# Reshaping a nanobody against a Vibrionaceae carrier domain-containing protein

The target was a carrier domain-containing protein from Vibrionaceae.

Target sequence: MQLITQSKMEAWLLEYLMPTFHQNNLSPNVNTSFDALGLDSMTRVQLVTALEDELGVELDPVLGFEYPTIASLCKQVESMQEA

Starting nanobody, numbered sequentially rather than by an antibody scheme: QVQLVESGGGLVQAGDSLRLSCAASGRTDSIKTMAWFRQAPGKEREFVAAINWSTGTTYYADSVRGRFTISKDNAKNTVNLRMNSLKSEDTAIYYCAAAAMALKGNNIPPERMNYWGQGTQVTVSS

Here is the predicted structure of the unmutated complex.
Amino acid sequence: MQLITQSKMEAWLLEYLMPTFHQNNLSPNVNTSFDALGLDSMTRVQLVTALEDELGVELDPVLGFEYPTIASLCKQVESMQEA
Amino acid sequence: QVQLVESGGGLVQAGDSLRLSCAASGRTDSIKTMAWFRQAPGKEREFVAAINWSTGTTYYADSVRGRFTISKDNAKNTVNLRMNSLKSEDTAIYYCAAAAMALKGNNIPPERMNYWGQGTQVTVSS
């Protein structure tokens, strides 16, 4: 089993947010900002918590504000694995 | 570099208790999770227990929950595994491991660990 990869996390988050993309008439895209998806503060915390539980790691919910796209969030989480 | 050294393994009878210790040295400020894994002959290395180094939160594999206790001693940079009510199926090489991420869950993959000890043998005779 490999370490947590950006591409695997991106695929998971695209699926997690698929209904949200559809509700906003947007094609799924890892570079769409969470603002453009209409995610409020509570929803961003829920998103980070869902990722945290999927990956089995503890994540600071502030990550959903500091890294406000699927791509940027996943890149940051991938980088956290390095010693 | 982080070095991990296990101690406390041995031969015991079913029902006995045993305490394993793991001493960490080197750049230990990078460690967020300490864990124990085990490997029985012919089997894959499996998760036993983990502790979040900063919060002290603990996680256990279902097969050991209620029998094993992981704990830490911050002053000595050590983690311990107290094993009670040992069974023959607990026979394995026990490995101390450490990770740079704060991991959680009851089945942490070994691939998430950055550092490994050399292992200590625990043998439980019936």

All structures and binding outcomes described here were predicted by computer, and none was measured.

## 1. A102G/K104R

The first mutant carried two replacements in the nanobody's CDR3 loop. A102 had rested against target E58, sharing a backbone hydrogen bond with it. K104 had formed salt bridges with target E52 and D53, touched E52, G56 and V57, and bonded to G56 backbone to backbone.

With A102G/K104R installed, the nanobody was predicted to be a superior binder, and it became the current lead. G102 kept the backbone bond but gave up the packing on E58, while R104 kept all of lysine's contacts and also reached E58. Arginine's broad guanidinium group may suit this acidic patch, but the two replacements could not be credited separately.

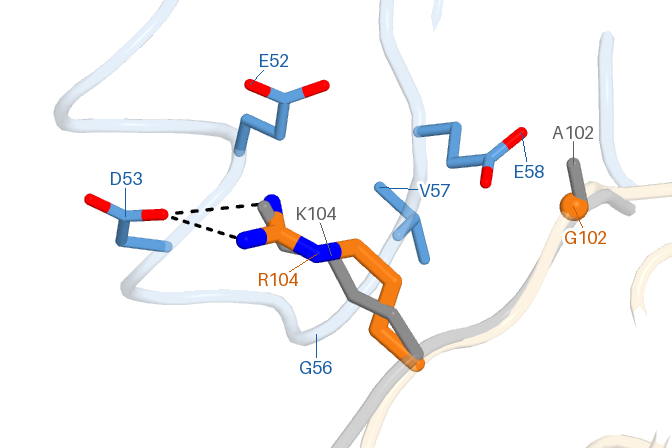
A102G/K104R near target E52, D53 and E58, with old side chains in gray, new ones in orange and target residues in blue. In every panel, a dashed line is a polar contact in that particular model; a bond that most other predictions lack is treated as absent in the text.

## 2. G102D

Aspartate replaced the binder's G102, whose one contact was the backbone hydrogen bond with target E58. Predicted affinity fell sharply, and glycine stayed. The mutant could not be placed reliably on the target, so its contacts were unknown. Repulsion between the new carboxylate and E58 was one plausible cause.

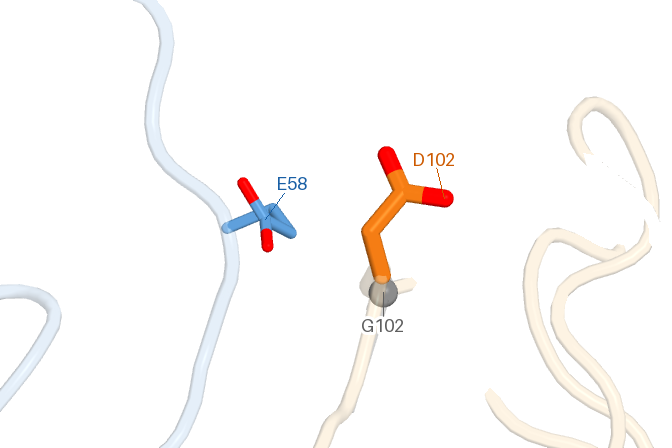
The G102D replacement beside target E58.

## 3. R112K

Farther along CDR3, lysine replaced R112, which had lain against target I4 and hydrogen-bonded to the backbone of L55. The modelled interface was far less stable, and the mutant was dropped. No trustworthy bound arrangement emerged. Since lysine is also positive, the position probably depended on more than charge, perhaps on arginine's reach or its array of hydrogen-bond donors.

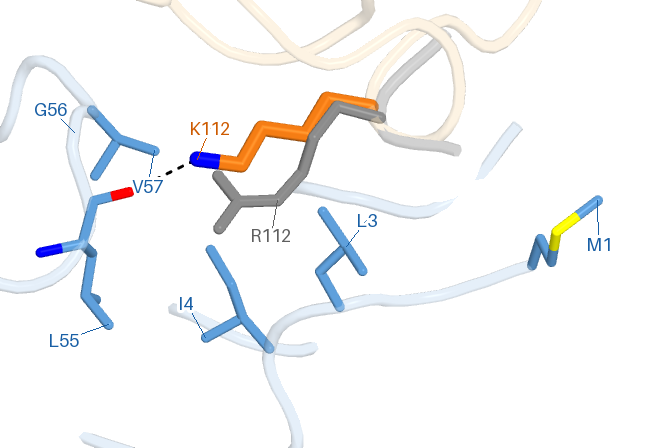
R112K with target I4, L55 and neighboring residues.

## 4. A100V

The binder's A100, in CDR3, had touched only A83 at the end of the target chain. With valine there, the nanobody was expected to bind better, and this mutant became the current lead. V100 kept the contact with A83 and added one with target Q81. Its two extra methyl groups probably filled space that alanine had left open.

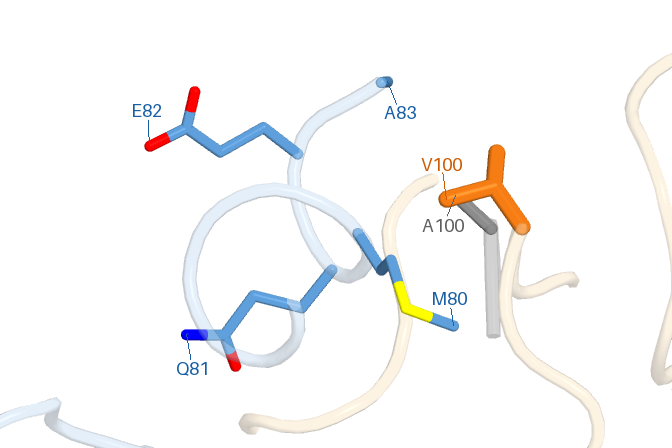
A100V beside target residues M80 through A83.

## 5. P109D

Aspartate replaced P109, a CDR3 residue that only grazed target Q2. Computed affinity was reduced, so proline was retained. D109 made no consistent contact with the target. So little contact was lost that the cause may have lain elsewhere, for instance in the way proline's ring restrains the loop.

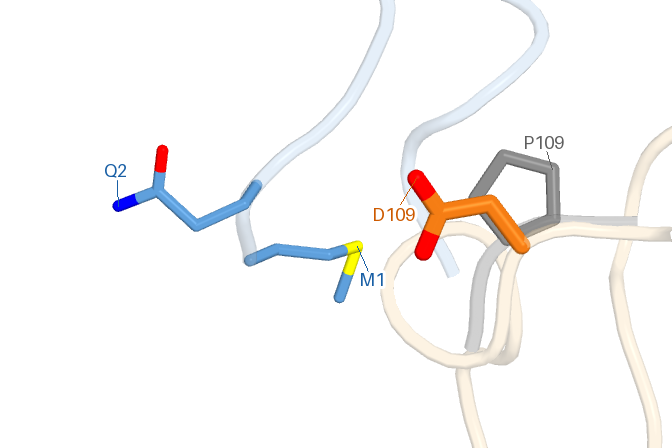
P109D near target M1 and Q2.

## 6. L103Y

Tyrosine replaced L103, in CDR3, which had been in faint contact with target G56 and V57. The interface was predicted to be more stable, and L103Y joined A100V/A102G/K104R in the current lead. Y103 settled against V57, while the binder's R104 stopped packing against V57 and E58. Firmer contact from the new side chain may have outweighed that loss.

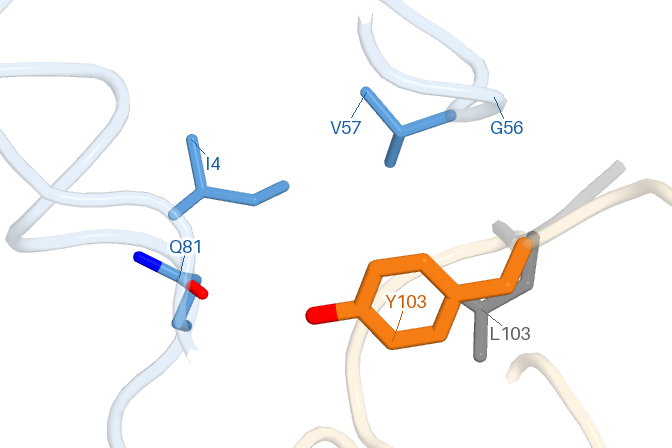
L103Y among target I4, G56, V57 and Q81.

## 7. R104L

Leucine replaced the binder's R104, which had held salt bridges to target E52 and D53, packing against E52 and G56, and a backbone bond with G56. This mutant was predicted to be a far inferior binder and was set aside.

The nanobody was modelled on a different surface, where L104 touched target Y16, L17 and T43 and made backbone hydrogen bonds with Y16 and T20. Given the poor outcome, these new contacts more likely reflected a lost anchor than a useful second site. Leucine had no charge to offer the acidic pair.

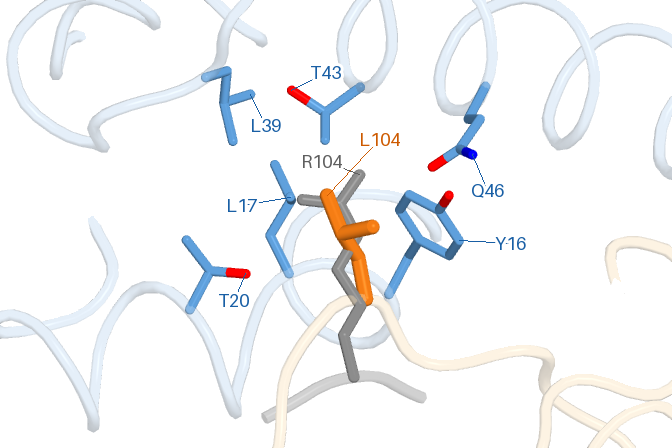
R104L near target Y16, L17, T20 and T43, with the previous binder superimposed on the new pose.

## 8. G102A

The binder's G102, bonded to target E58 through the backbone, was returned to its original alanine. Predicted affinity was essentially unchanged, and the current lead kept glycine. A102 preserved the bond and regained packing against E58, to no evident advantage. This suggested that K104R had supplied the gain in the first mutant, although the surrounding loop had changed since then.

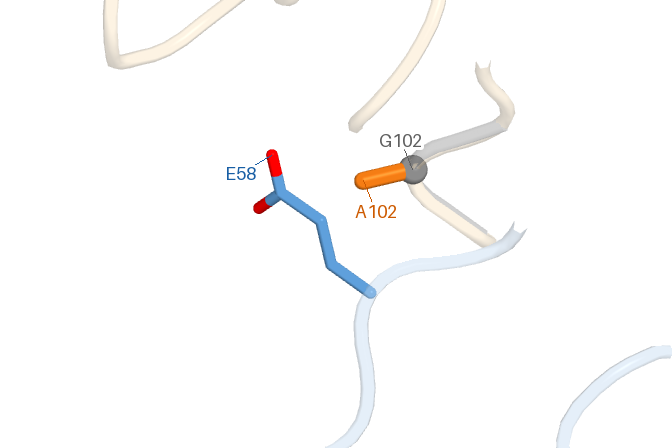
The G102A replacement next to target E58.

## 9. G102P

Proline was next placed at the binder's G102, the backbone partner of target E58. The computed interface was much less stable, and the replacement was not kept.

P102 retained the backbone bond and touched target E58 and M80. Elsewhere, binder Y59 in CDR2 gained a hydrogen bond to E58, and R104 regained packing against V57 and E58. However, binder R112 lost its packing against target I4, and binder N114 lost both its contact with A83 and its bond to the Q81 backbone. The rigid ring may have shifted the loop, adding contacts near E58 at the expense of more valuable ones.

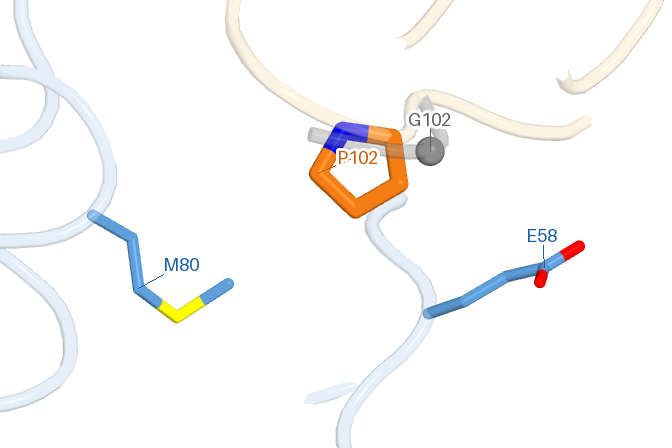
G102P with target E58 and M80.

## 10. R112F

In the current lead, R112 lay against target I4 and hydrogen-bonded to the backbones of both Q2 and L55. With phenylalanine in its place, the nanobody was expected to bind less well, so arginine stayed. F112 touched Q2 and I4 but made neither hydrogen bond. Nonpolar packing apparently could not replace a polar bridge between two separate stretches of the target.

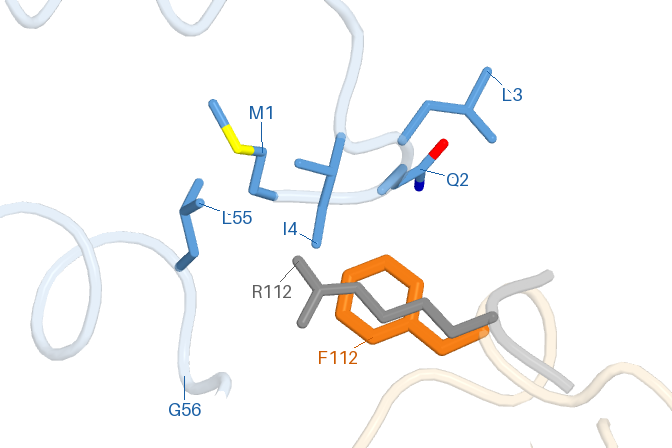
R112F among target Q2, I4 and L55.

## 11. Y103F

This replacement removed the hydroxyl from the binder's Y103, which rested against target V57. Predicted affinity dropped steeply, and tyrosine was retained. F103 still touched V57, and the only contact lost was the packing of binder R104 against target G56. The hydroxyl seemed to matter, but the contacts did not explain so large an effect.

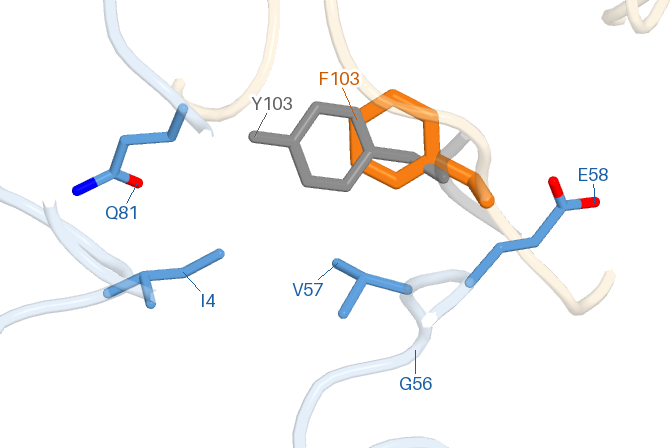
Y103F near target G56, V57 and Q81.

## 12. Y103Q

Glutamine, polar but without a ring, then replaced the binder's Y103 opposite target V57. The modelled interface was less stable, leaving the current lead unchanged. Q103 only brushed G56 and V57, while binder R104 resumed packing against V57 and E58, much as when leucine held position 103. Together with the phenylalanine result, this hinted that the site favored a ring and a polar tip in combination.

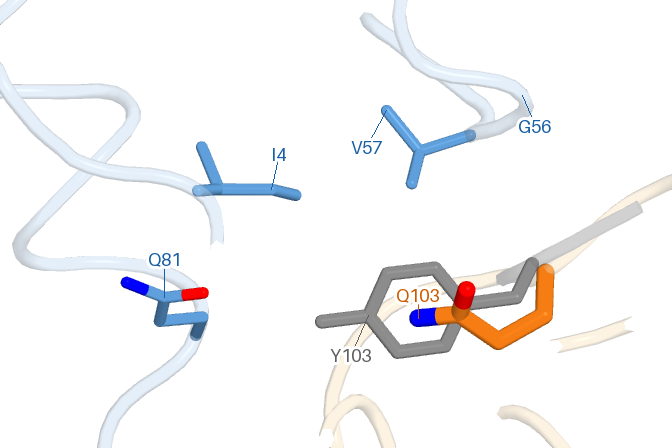
Y103Q with target I4, G56, V57 and Q81.

## 13. V100M

Methionine replaced the binder's V100, which had touched target Q81 and A83. The mutant was predicted to be an inferior binder and was not carried forward.

M100 touched E82 and A83 instead. Binder N114 lost its contact with A83, and R104 traded its salt bridge with target E52 for a hydrogen bond to that residue's backbone. Since valine had also outdone alanine, the position seemed to suit modest bulk, with a longer chain possibly unsettling the loop.

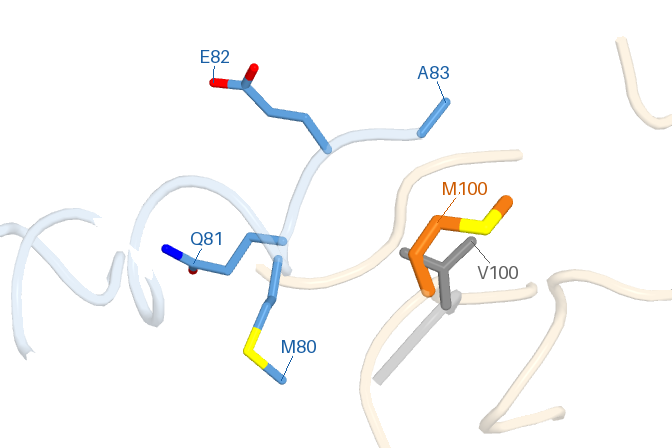
V100M beside target Q81, E82 and A83.

## 14. R112Q

Glutamine replaced the binder's R112, which had bridged the backbones of target Q2 and L55 while touching I4. Expected affinity was reduced, and arginine again stayed. Q112 made only marginal contact with those three residues. Glutamine can donate hydrogen bonds, but it was probably too short to make them here.

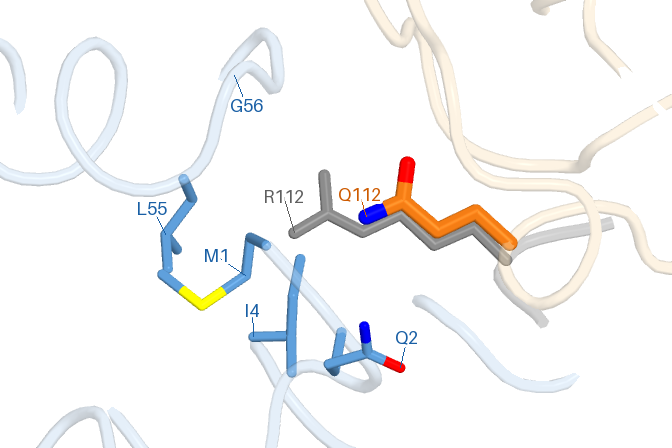
R112Q near target Q2, I4 and L55.

## 15. R104L/Y115A

This mutant altered two CDR3 residues: R104, the partner of target E52, D53 and G56, and Y115, which leaned on target A83. The interface was predicted to be far less stable, and neither replacement was kept. No dependable binding geometry was obtained. Because R104L alone had already caused a large predicted loss, the result said little about Y115.

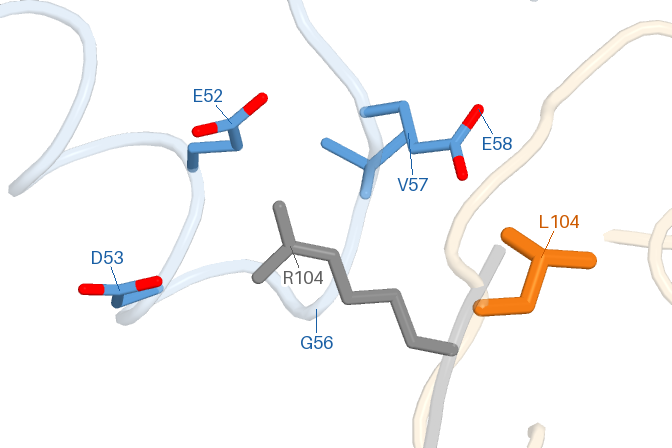
R104L near target E52, D53 and G56, with the mutant superimposed on the earlier design's pose.

## 16. G102H

Histidine replaced the binder's G102, which met target E58 only through the backbone. With G102H installed, the nanobody was predicted to bind more weakly, and glycine remained. H102 kept the backbone bond and added packing against E58, but binder R104 lost its salt bridge with target E52. The ring may have nudged the nearby arginine out of position.

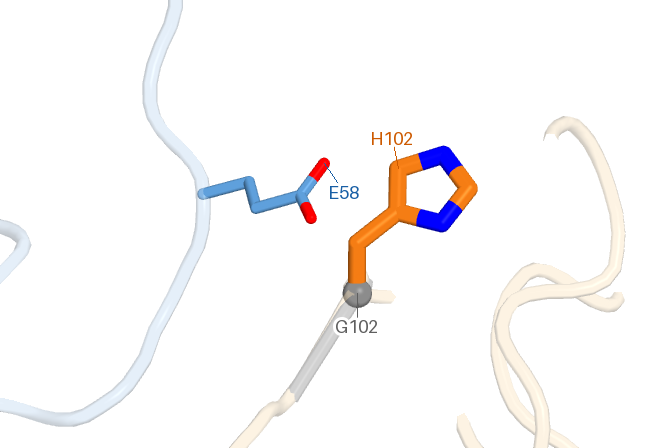
The G102H replacement with target E58.

## 17. G102Y

Tyrosine was tried at the same binder position, opposite target E58. Computed affinity was reduced, and the current lead stood. Like histidine, Y102 preserved the backbone bond and lay against E58, while the salt bridge from binder R104 to target E52 disappeared. Two rings had now caused the same loss where alanine had not, which pointed to size as the likely problem.

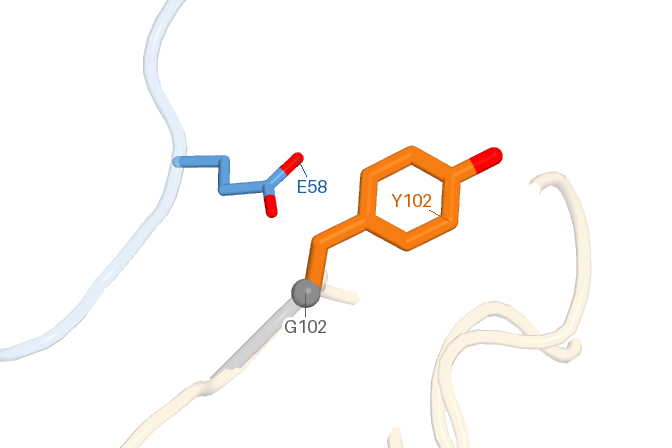
The G102Y replacement alongside target E58.

## 18. Y103L/R112M

The binder's Y103, which touched target V57, reverted to leucine, and methionine replaced R112, the partner of target Q2, I4 and L55. The modelled interface was much less stable, and the pair was discarded.

L103 touched V57, M112 touched I4, and binder R104 gained packing against target E58, but the hydrogen bonds to Q2 and L55 were gone. Earlier mutants suggested that both replacements could have contributed, though their shares could not be separated.

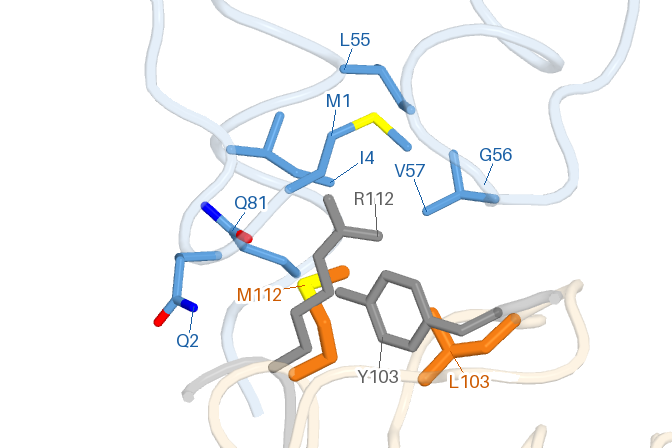
Y103L/R112M among target Q2, I4, L55 and V57.

## 19. G102Y/R112Y

Tyrosines replaced both the binder's G102, bonded to target E58, and R112, which contacted target Q2, I4 and L55. The mutant was expected to be a poorer binder and was not adopted.

Y102 kept the backbone bond and touched E58. Y112 retained the I4 contact and the bond to L55, but not the bond to Q2. Binder Y103 gained a hydrogen bond to target Q81, while R104 lost both its packing and its salt bridge with E52. G102Y alone had also lowered predicted affinity, so the effect of R112Y remained uncertain.

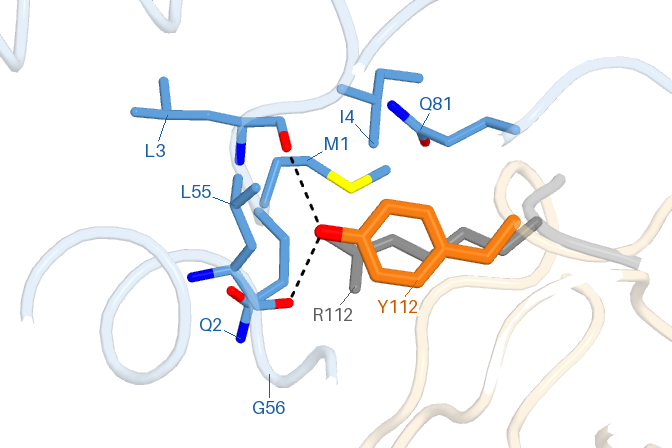
R112Y near target Q2, I4, L55 and Q81.

## The final design and what the target favored

The best design was mutant 6, carrying A100V/A102G/L103Y/K104R. It was predicted to bind far better than the starting nanobody, with moderate confidence in the modelled interface.

Final sequence: QVQLVESGGGLVQAGDSLRLSCAASGRTDSIKTMAWFRQAPGKEREFVAAINWSTGTTYYADSVRGRFTISKDNAKNTVNLRMNSLKSEDTAIYYCAAAVMGYRGNNIPPERMNYWGQGTQVTVSS

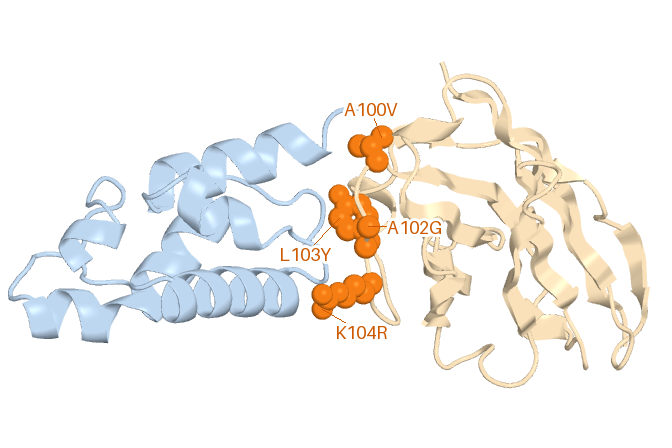
The whole final complex, with the target in pale blue, the binder in pale orange and side chains that differ from the start as orange spheres.

CDR3 carried nearly all of the interface, and the predictions favored two arginines in it. Binder R104 paired with the acidic target residues E52 and D53, while R112 linked the backbones of target Q2 and L55 and lay against I4. Nearby, they favored a compact valine at binder position 100 against target Q81 and A83, glycine or alanine at 102 along the E58 backbone, and tyrosine, hydroxyl included, at 103 against V57. Proline was preferred to aspartate at 109. Binder N52, M101, E111, N114 and Y115 also touched the target, but none was varied on its own.

The predictions argued against leucine at 104, any tested substitute for R112 including lysine, a long side chain such as methionine at 100, and aspartate, proline or aromatic rings at 102. Extra local contacts were generally a poor trade when they cost either arginine a salt bridge or its hold on the target's Q2, I4 and L55.